Designing an antibody Fv against YolD-like protein

The target is YolD-like protein: MENQSWGTPKIEGRGMVKWQPFASLPEQFIGISEMINDLNKVPKPIVSEDMWEQIERGLIHSMQTHEEILISYYRDGLIHDMYINVQHIEPMLKTIYCTDAFGLNTEFKFDELINMY

The starting Fv, numbered sequentially along each chain: VH: QVQLVQSGAEVKKPGASVKVSCKASGYTFTLQLFNWVRQAPGQGLEWMGLIDFLIPETNYAQKLQGRVTMTTDTSTSTAYMELRSLRSDDTAVYYCARQDLPQALAYWGQGTLVTVSS VL: DIQMTQSPSSLSASVGDRVTITCKASQNAYEPDGWYQQKPGKAPKRLIYSANNLASGVPSRFSGSGSGTEFTLTISNLQPEDFATYYCQQNSGDLYTFGQGTKLEIK

The predicted pose of the binder on its target:
Amino acid sequence: MENQSWGTPKIEGRGMVKWQPFASLPEQFIGISEMINDLNKVPKPIVSEDMWEQIERGLIHSMQTHEEILISYYRDGLIHDMYINVQHIEPMLKTIYCTDAFGLNTEFKFDELINMY
Amino acid sequence: QVQLVQSGAEVKKPGASVKVSCKASGYTFTLQLFNWVRQAPGQGLEWMGLIDFLIPETNYAQKLQGRVTMTTDTSTSTAYMELRSLRSDDTAVYYCARQDLPQALAYWGQGTLVTVSS
Amino acid sequence: DIQMTQSPSSLSASVGDRVTITCKASQNAYEPDGWYQQKPGKAPKRLIYSANNLASGVPSRFSGSGSGTEFTLTISNLQPEDFATYYCQQNSGDLYTFGQGTKLEIK
Repeated sequence: MENQSWGTPKIEGRGMVKWQPFASLPEQFIGISEMINDLNKVPKPIVSEDMWEQIERGLIHSMQTHEEILISYYRDGLIHDMYINVQHIEPMLKTIYCTDAFGLNTEFKFDELINMY
Repeated sequence: QVQLVQSGAEVKKPGASVKVSCKASGYTFTLQLFNWVRQAPGQGLEWMGLIDFLIPETNYAQKLQGRVTMTTDTSTSTAYMELRSLRSDDTAVYYCARQDLPQALAYWGQGTLVTVSS
Repeated sequence: DIQMTQSPSSLSASVGDRVTITCKASQNAYEPDGWYQQKPGKAPKRLIYSANNLASGVPSRFSGSGSGTEFTLTISNLQPEDFATYYCQQNSGDLYTFGQGTKLEIK
């Protein structure tokens, strides 16, 4: 029995929703994705003061050495992991400017960060 | 642990200037925002401004623009707040407070009483 | 500028009581912020950050809540050491504002 994968709509073998007659098929996938995301939402984790010190050290290290670091962040009720390279930290805006693994610009607010590996 | 130690109490006459220091010890980050907050006798807390410790950009409360200067000395891990053209209503306890990543004003100095009287 | 209006300005309560202090912002705060306790002659002490996160070493009888324009501090099972003045604070980008304070006195 195939267990339907929560998080991303699963279209096994690409057979279930190939050019099907439903005109709103993309809208169905969006709705299913939102429902799965709602089921997986968790409360925002509490970050210890020791973990904040570790995160700050890691961010500064990445910015100074240009090394990629792995972070966890909380956004829209979900916990995510991402490899980033820290480019600039703006303390007055509480914002970290980064590039992702593909070199694309991304940013995080300080309070979104919950862990560093 | 992080500690903020401020300079001692001062007595000034109207029209003078005062410079309060705030020395940080313990863990030192490059991401430090030093805030200055004052409290007149029997009154609430009044935010004065902040300075980025490493790149000494400042943001001052509008009420104090033109009278306040905040600076840093990275070699001694010290932040400074200078208030000029003192008036009697500048009599207050002056606090430095350090803002850490997403934690409000986590660390406070012990306060510096500045008394402005004729 | 976001202005913070704190209520009540003073409050009398007994040991064991439950009290609630409210802060209202004049517009949606970008970053909900913290609550501070101050005793006479002492520097303020952080109680709550990011609206509802309890600071290290703060008893669990303190709790924060709220979002947008309204934030509350609740103290359950009030203890003798809780009689102090309480301040809310918010920041919105580069602007920081304290509420005017709430003095909590023993009845």

All structures and binding outcomes here come from computed predictions, not measurements.

1. Problem: Is the prediction a gain, a loss or no change from heavy-chain L31→V and P102→A? Solution: A gain, and this design becomes the baseline. The starting Fv has no reliable placement on the target, but now heavy-chain V31 rests against target I60 and I89, and heavy-chain A102 against target W52. Small nonpolar side chains may fit these hydrophobic surfaces better, and removing proline may free CDR-H3, but the two effects cannot be separated.

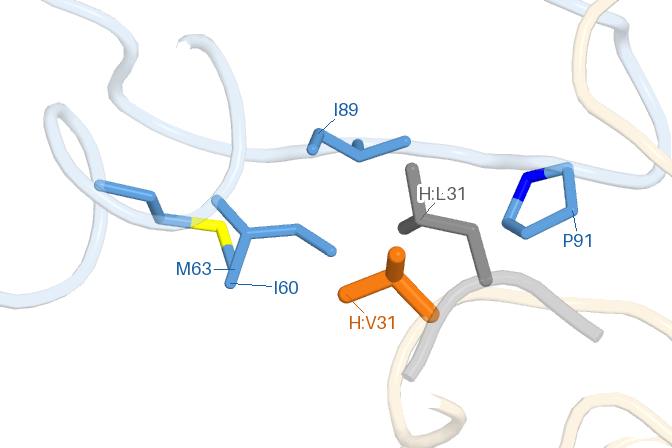
Heavy-chain L31→V, with the old side chain in gray, the new one in orange, and target I60, M63, I89 and P91 in blue. Dashes in these pictures mark polar contacts in a single prediction; the text counts only contacts that most of the models share.

2. Problem: Are heavy-chain L33→D and L101→V likely to hurt the interaction? Solution: Yes, badly, in the prediction, so the baseline stays. Heavy-chain L33 covers target P91 and M92, while heavy-chain L101 nestles among target W52, I55, E56 and F110. The variant cannot be placed with confidence, plausibly because one nonpolar patch receives a charge and the other is left underfilled.

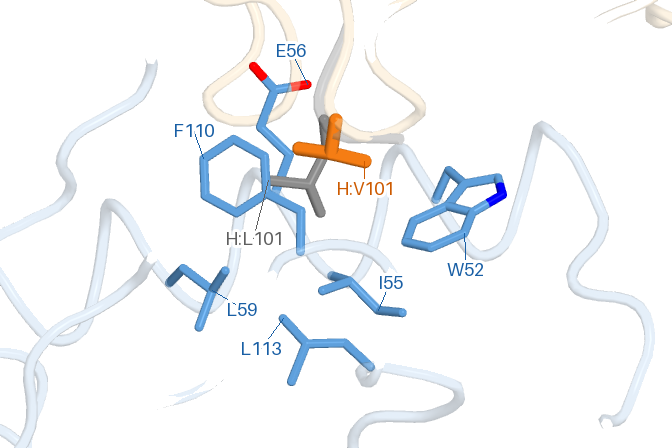
Heavy-chain L101→V, overlaid on the earlier design's pose, with target W52, I55, E56, L59, F110 and L113.

3. Problem: What do heavy-chain T28→V and D100→E do to predicted affinity? Solution: They reduce it, and both are dropped. Heavy-chain T28 has no consistent target contact, and heavy-chain D100 lies near the similarly negative target E56. Glutamate keeps that charge on a longer arm, which may aggravate repulsion, but the variant's position is too uncertain to tell.

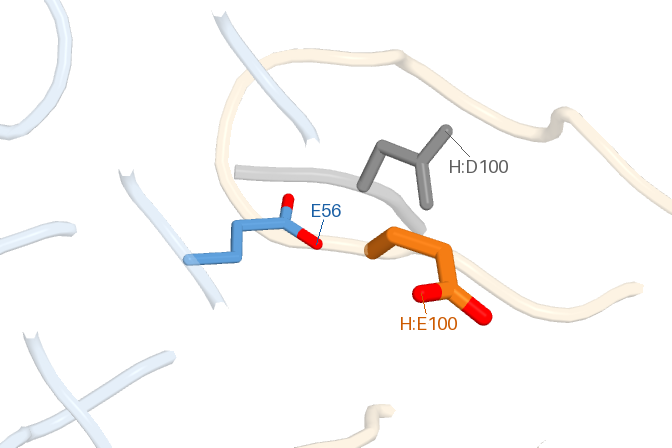
Heavy-chain D100→E beside target E56.

4. Problem: Should we expect a gain, a loss or no change from heavy-chain D52→L and I55→Q? Solution: A loss, leaving the baseline in place. In CDR-H2, heavy-chain D52 touches target P91 close to target E90, and heavy-chain I55 leans on target H88. Removing an acid beside another acid looks attractive, yet no dependable binding arrangement remains. Disturbed packing at either position may outweigh any relief from repulsion.

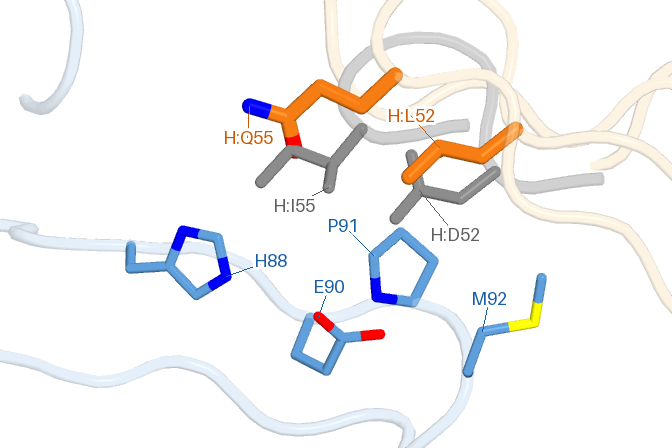
Heavy-chain D52→L and I55→Q with target H88, E90, P91 and M92.

5. Problem: Would heavy-chain L101→H and light-chain N91→R be expected to harm binding? Solution: Yes, the predicted harm is large, and neither is kept. Polar histidine replaces the leucine lying against target W52, I55 and F110. Light-chain N91 hydrogen-bonds to target K94, so arginine would bring a positive charge toward another. Either mismatch could explain why the variant has no clear placement.

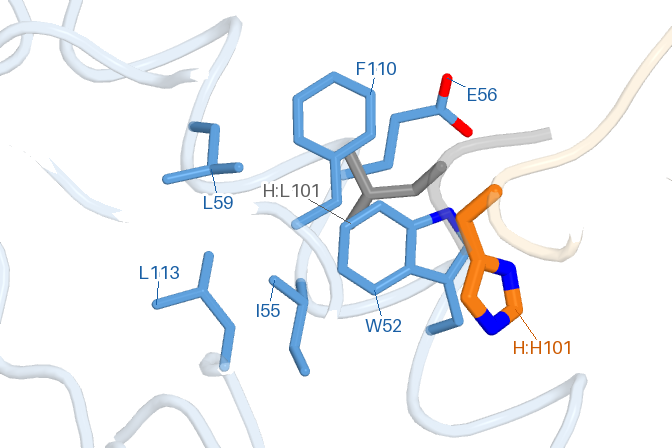
Heavy-chain L101→H among target W52, I55, E56, L59, F110 and L113.

6. Problem: What happens to modelled affinity with heavy-chain D52→H and light-chain E31→K? Solution: It falls sharply, and the baseline stands. Light-chain E31 forms a salt bridge with target K94, which lysine would turn into repulsion, while histidine adds bulk beside target P91. The complex becomes uncertain, and this round alone cannot divide the blame.

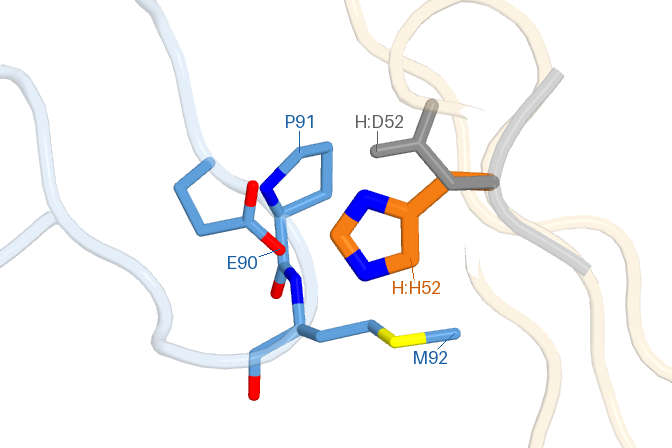
Heavy-chain D52→H, overlaid on the earlier design's pose, with target E90, P91 and M92.

7. Problem: Gain, loss or no change from heavy-chain Q99→E and light-chain N53→V? Solution: A predicted gain, and both join the baseline. Heavy-chain Q99 has no stable partner on the target, whereas the glutamate forms a salt bridge with target K94. Light-chain N53 only grazes target I46, whereas valine packs against it. Elsewhere, heavy-chain V31 reaches target E56, and light-chain Y96 hydrogen-bonds to target K94. Both charge pairing and hydrophobic matching may contribute.

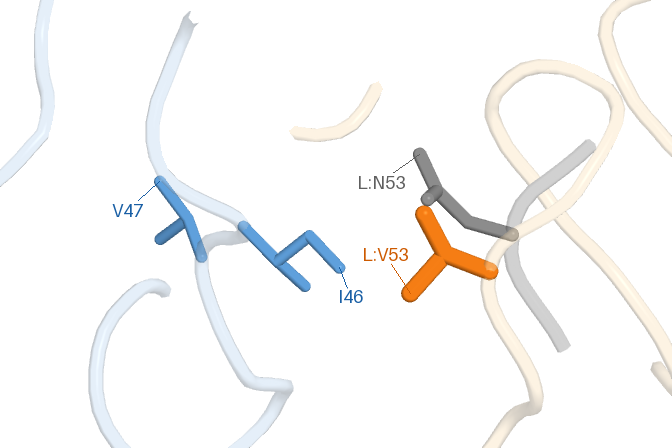
Light-chain N53→V next to target I46 and V47.

8. Problem: Is the interaction likely to suffer from heavy-chain Q103→E and light-chain Y96→E? Solution: Yes, it is predicted to weaken, so both are set aside. Heavy-chain Q103 lies against target K94, and light-chain Y96 hydrogen-bonds to it. Acids might seem natural partners, but the variant finds no convincing fit. That lysine already pairs with heavy-chain E99, so two more glutamates may crowd in too much negative charge.

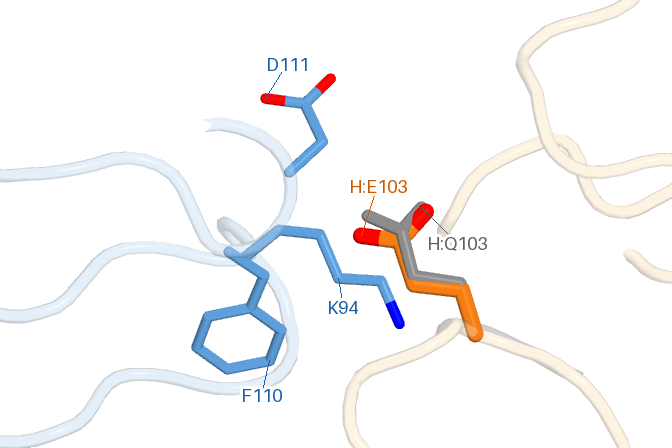
Heavy-chain Q103→E with target K94, F110 and D111.

9. Problem: What do heavy-chain D100→Q and light-chain D94→N do to computed affinity? Solution: They raise it, giving a new baseline. Neither aspartate holds a steady target contact going into this round. Heavy-chain Q100 now rests on target W52, while light-chain N94 touches target M92 and hydrogen-bonds to its backbone and to target K94. Heavy-chain A102 and Q103 trade partners, moving to target K94 and W52 respectively, and heavy-chain V31 leaves target E56. Neutral amides probably approach this acid-rich surface more easily, though neither is tested alone.

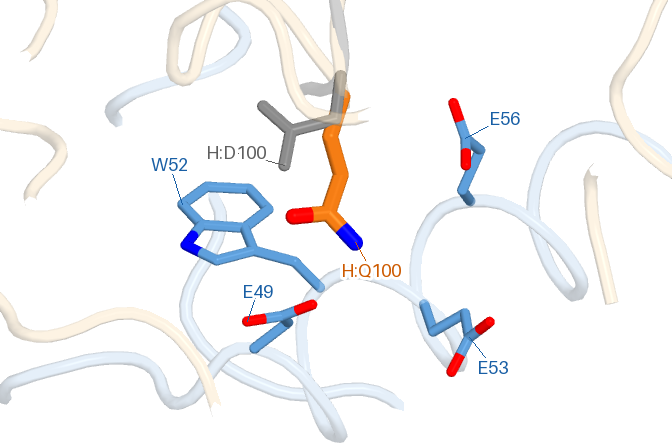
Heavy-chain D100→Q near target E49, W52, E53 and E56.

10. Problem: Gain, loss or no change from heavy-chain D52→H alone? Solution: A large predicted loss, so aspartate stays. Histidine still touches target P91 and removes the like-charge pairing with target E90. However, heavy-chain L101 loses target I55, light-chain Y49 loses target W52, and light-chain N94 loses its hydrogen bond to target K94. The ring may shift the whole Fv. Poor tolerance of extra bulk here would also fit rounds 4 and 6.

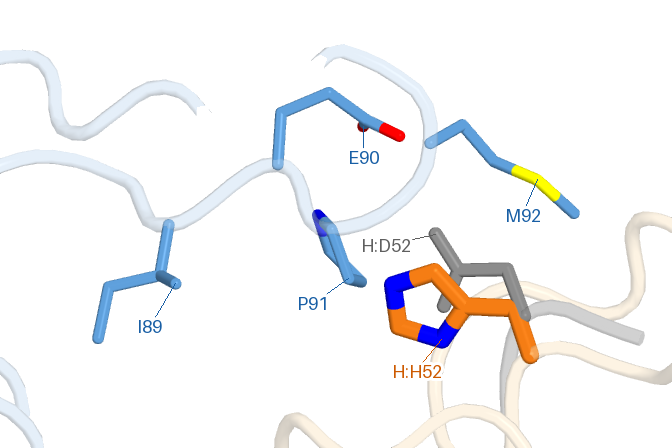
Heavy-chain D52→H alongside target I89, E90, P91 and M92.

11. Problem: Are heavy-chain L33→Y and light-chain Y49→L likely to weaken the interaction? Solution: Yes, severely, according to the prediction, and the baseline is unchanged. Tyrosine may be too large for leucine's place against target P91 and M92. Light-chain Y49, a framework residue, contacts target W52 and hydrogen-bonds to the backbone of target V47 and E49, bonds a leucine side chain cannot make. With both substitutions, the Fv has no trustworthy placement.

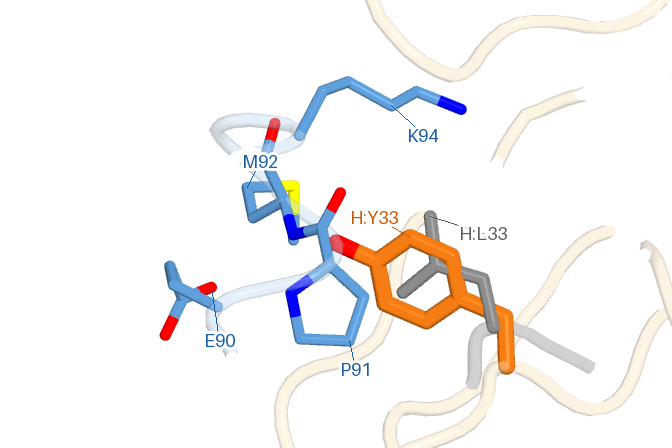
Heavy-chain L33→Y with target E90, P91, M92 and K94.

12. Problem: How does predicted affinity respond to heavy-chain V31→E and L33→E? Solution: It drops steeply, and neither is carried forward. The original side chains cover hydrophobic ground, valine on target I60 and I89 and leucine on target P91 and M92. Burying charges there would be costly, which probably explains why no well-defined complex emerges.

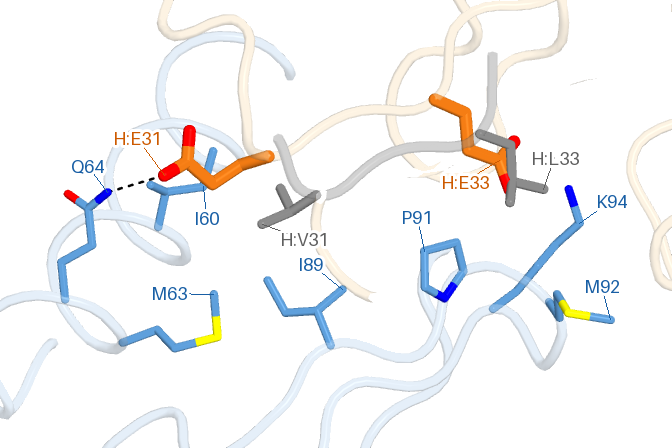
Heavy-chain V31→E and L33→E with target I60, M63, Q64, I89, P91, M92 and K94.

13. Problem: Does heavy-chain Q103→I bring a gain, a loss or no change? Solution: A predicted gain, and it enters the baseline. Both side chains contact target W52, but isoleucine presumably offers the aromatic ring a better nonpolar partner. Heavy-chain A102 returns from target K94 to W52, and light-chain Y49 replaces light-chain S56 in packing against target E49. This single substitution earns the credit, even though light-chain N94 gives up its hydrogen bond to target K94.

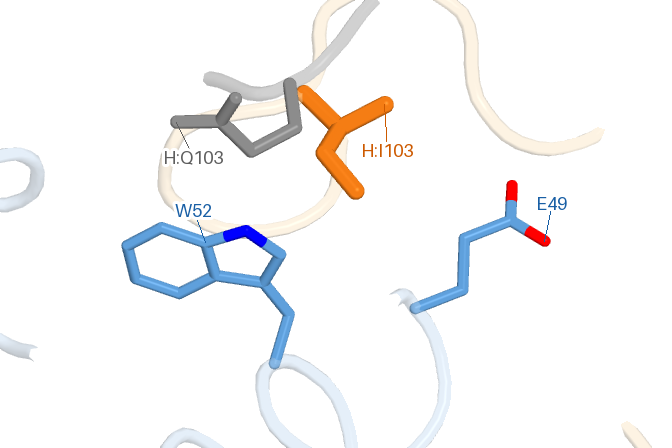
Heavy-chain Q103→I beside target E49 and W52.

14. Problem: Should we expect heavy-chain L101→Y and A102→L to hurt binding? Solution: Yes, modelled binding is far poorer, and the baseline holds. Tyrosine keeps target W52, I55 and F110 and adds a hydrogen bond to the F110 backbone, but loses target E56 and L59. Heavy-chain residue 102 exchanges target W52 and D111 for F110 and a backbone hydrogen bond to K94. Heavy-chain F29 also parts from target M63 and Q64. The larger pair may prop the interface open despite the new bonds.

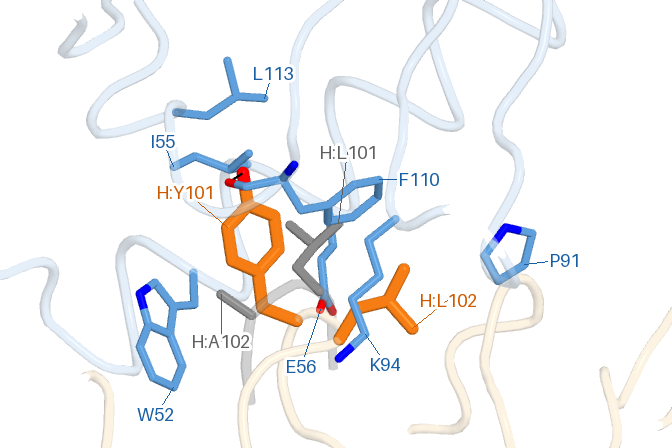
Heavy-chain L101→Y and A102→L among target W52, I55, E56, P91, K94, F110 and L113.

The best design is the one from round 13: VH: QVQLVQSGAEVKKPGASVKVSCKASGYTFTVQLFNWVRQAPGQGLEWMGLIDFLIPETNYAQKLQGRVTMTTDTSTSTAYMELRSLRSDDTAVYYCAREQLAIALAYWGQGTLVTVSS VL: DIQMTQSPSSLSASVGDRVTITCKASQNAYEPDGWYQQKPGKAPKRLIYSANVLASGVPSRFSGSGSGTEFTLTISNLQPEDFATYYCQQNSGNLYTFGQGTKLEIK

It carries heavy-chain L31→V, Q99→E, D100→Q, P102→A and Q103→I, plus light-chain N53→V and D94→N. Its predicted binding is far better than the starting Fv's, with moderate confidence in the modelled interface.

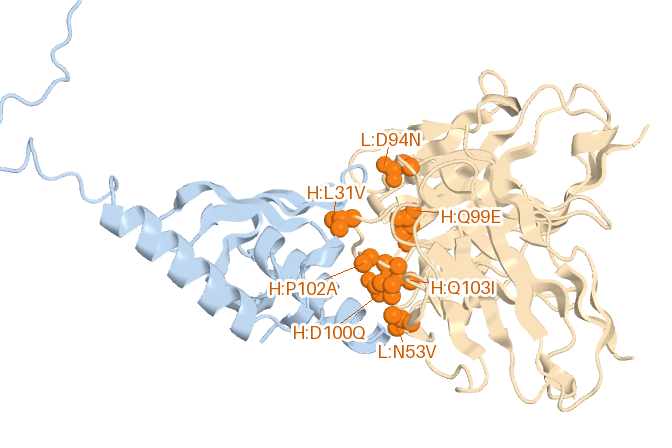
The final complex, with the target in pale blue, the binder in pale orange and side chains that differ from the start as orange spheres.

For this target, the predictions favor a hydrophobic center of modestly sized side chains. Heavy-chain L101 sits among target W52, I55, L59 and F110, with heavy-chain A102 and I103 also on W52. Heavy-chain V31 and L33 cover target I60, I89, P91 and M92, and light-chain V53 meets target I46.

Around that center, they favor specific polar partners: heavy-chain E99 for target K94, light-chain Y49 and N94 for the target backbone, and neutral heavy-chain Q100 for target W52 and E53. Heavy-chain R98 and light-chain R46, never varied, form salt bridges with target E56 and E49 respectively.

Although most of the evidence comes from paired substitutions, the predictions argue against acids on the hydrophobic patches, further charges around target K94, and smaller or ring-bearing replacements for heavy-chain L101. They also favor keeping heavy-chain D52, despite its closeness to target E90.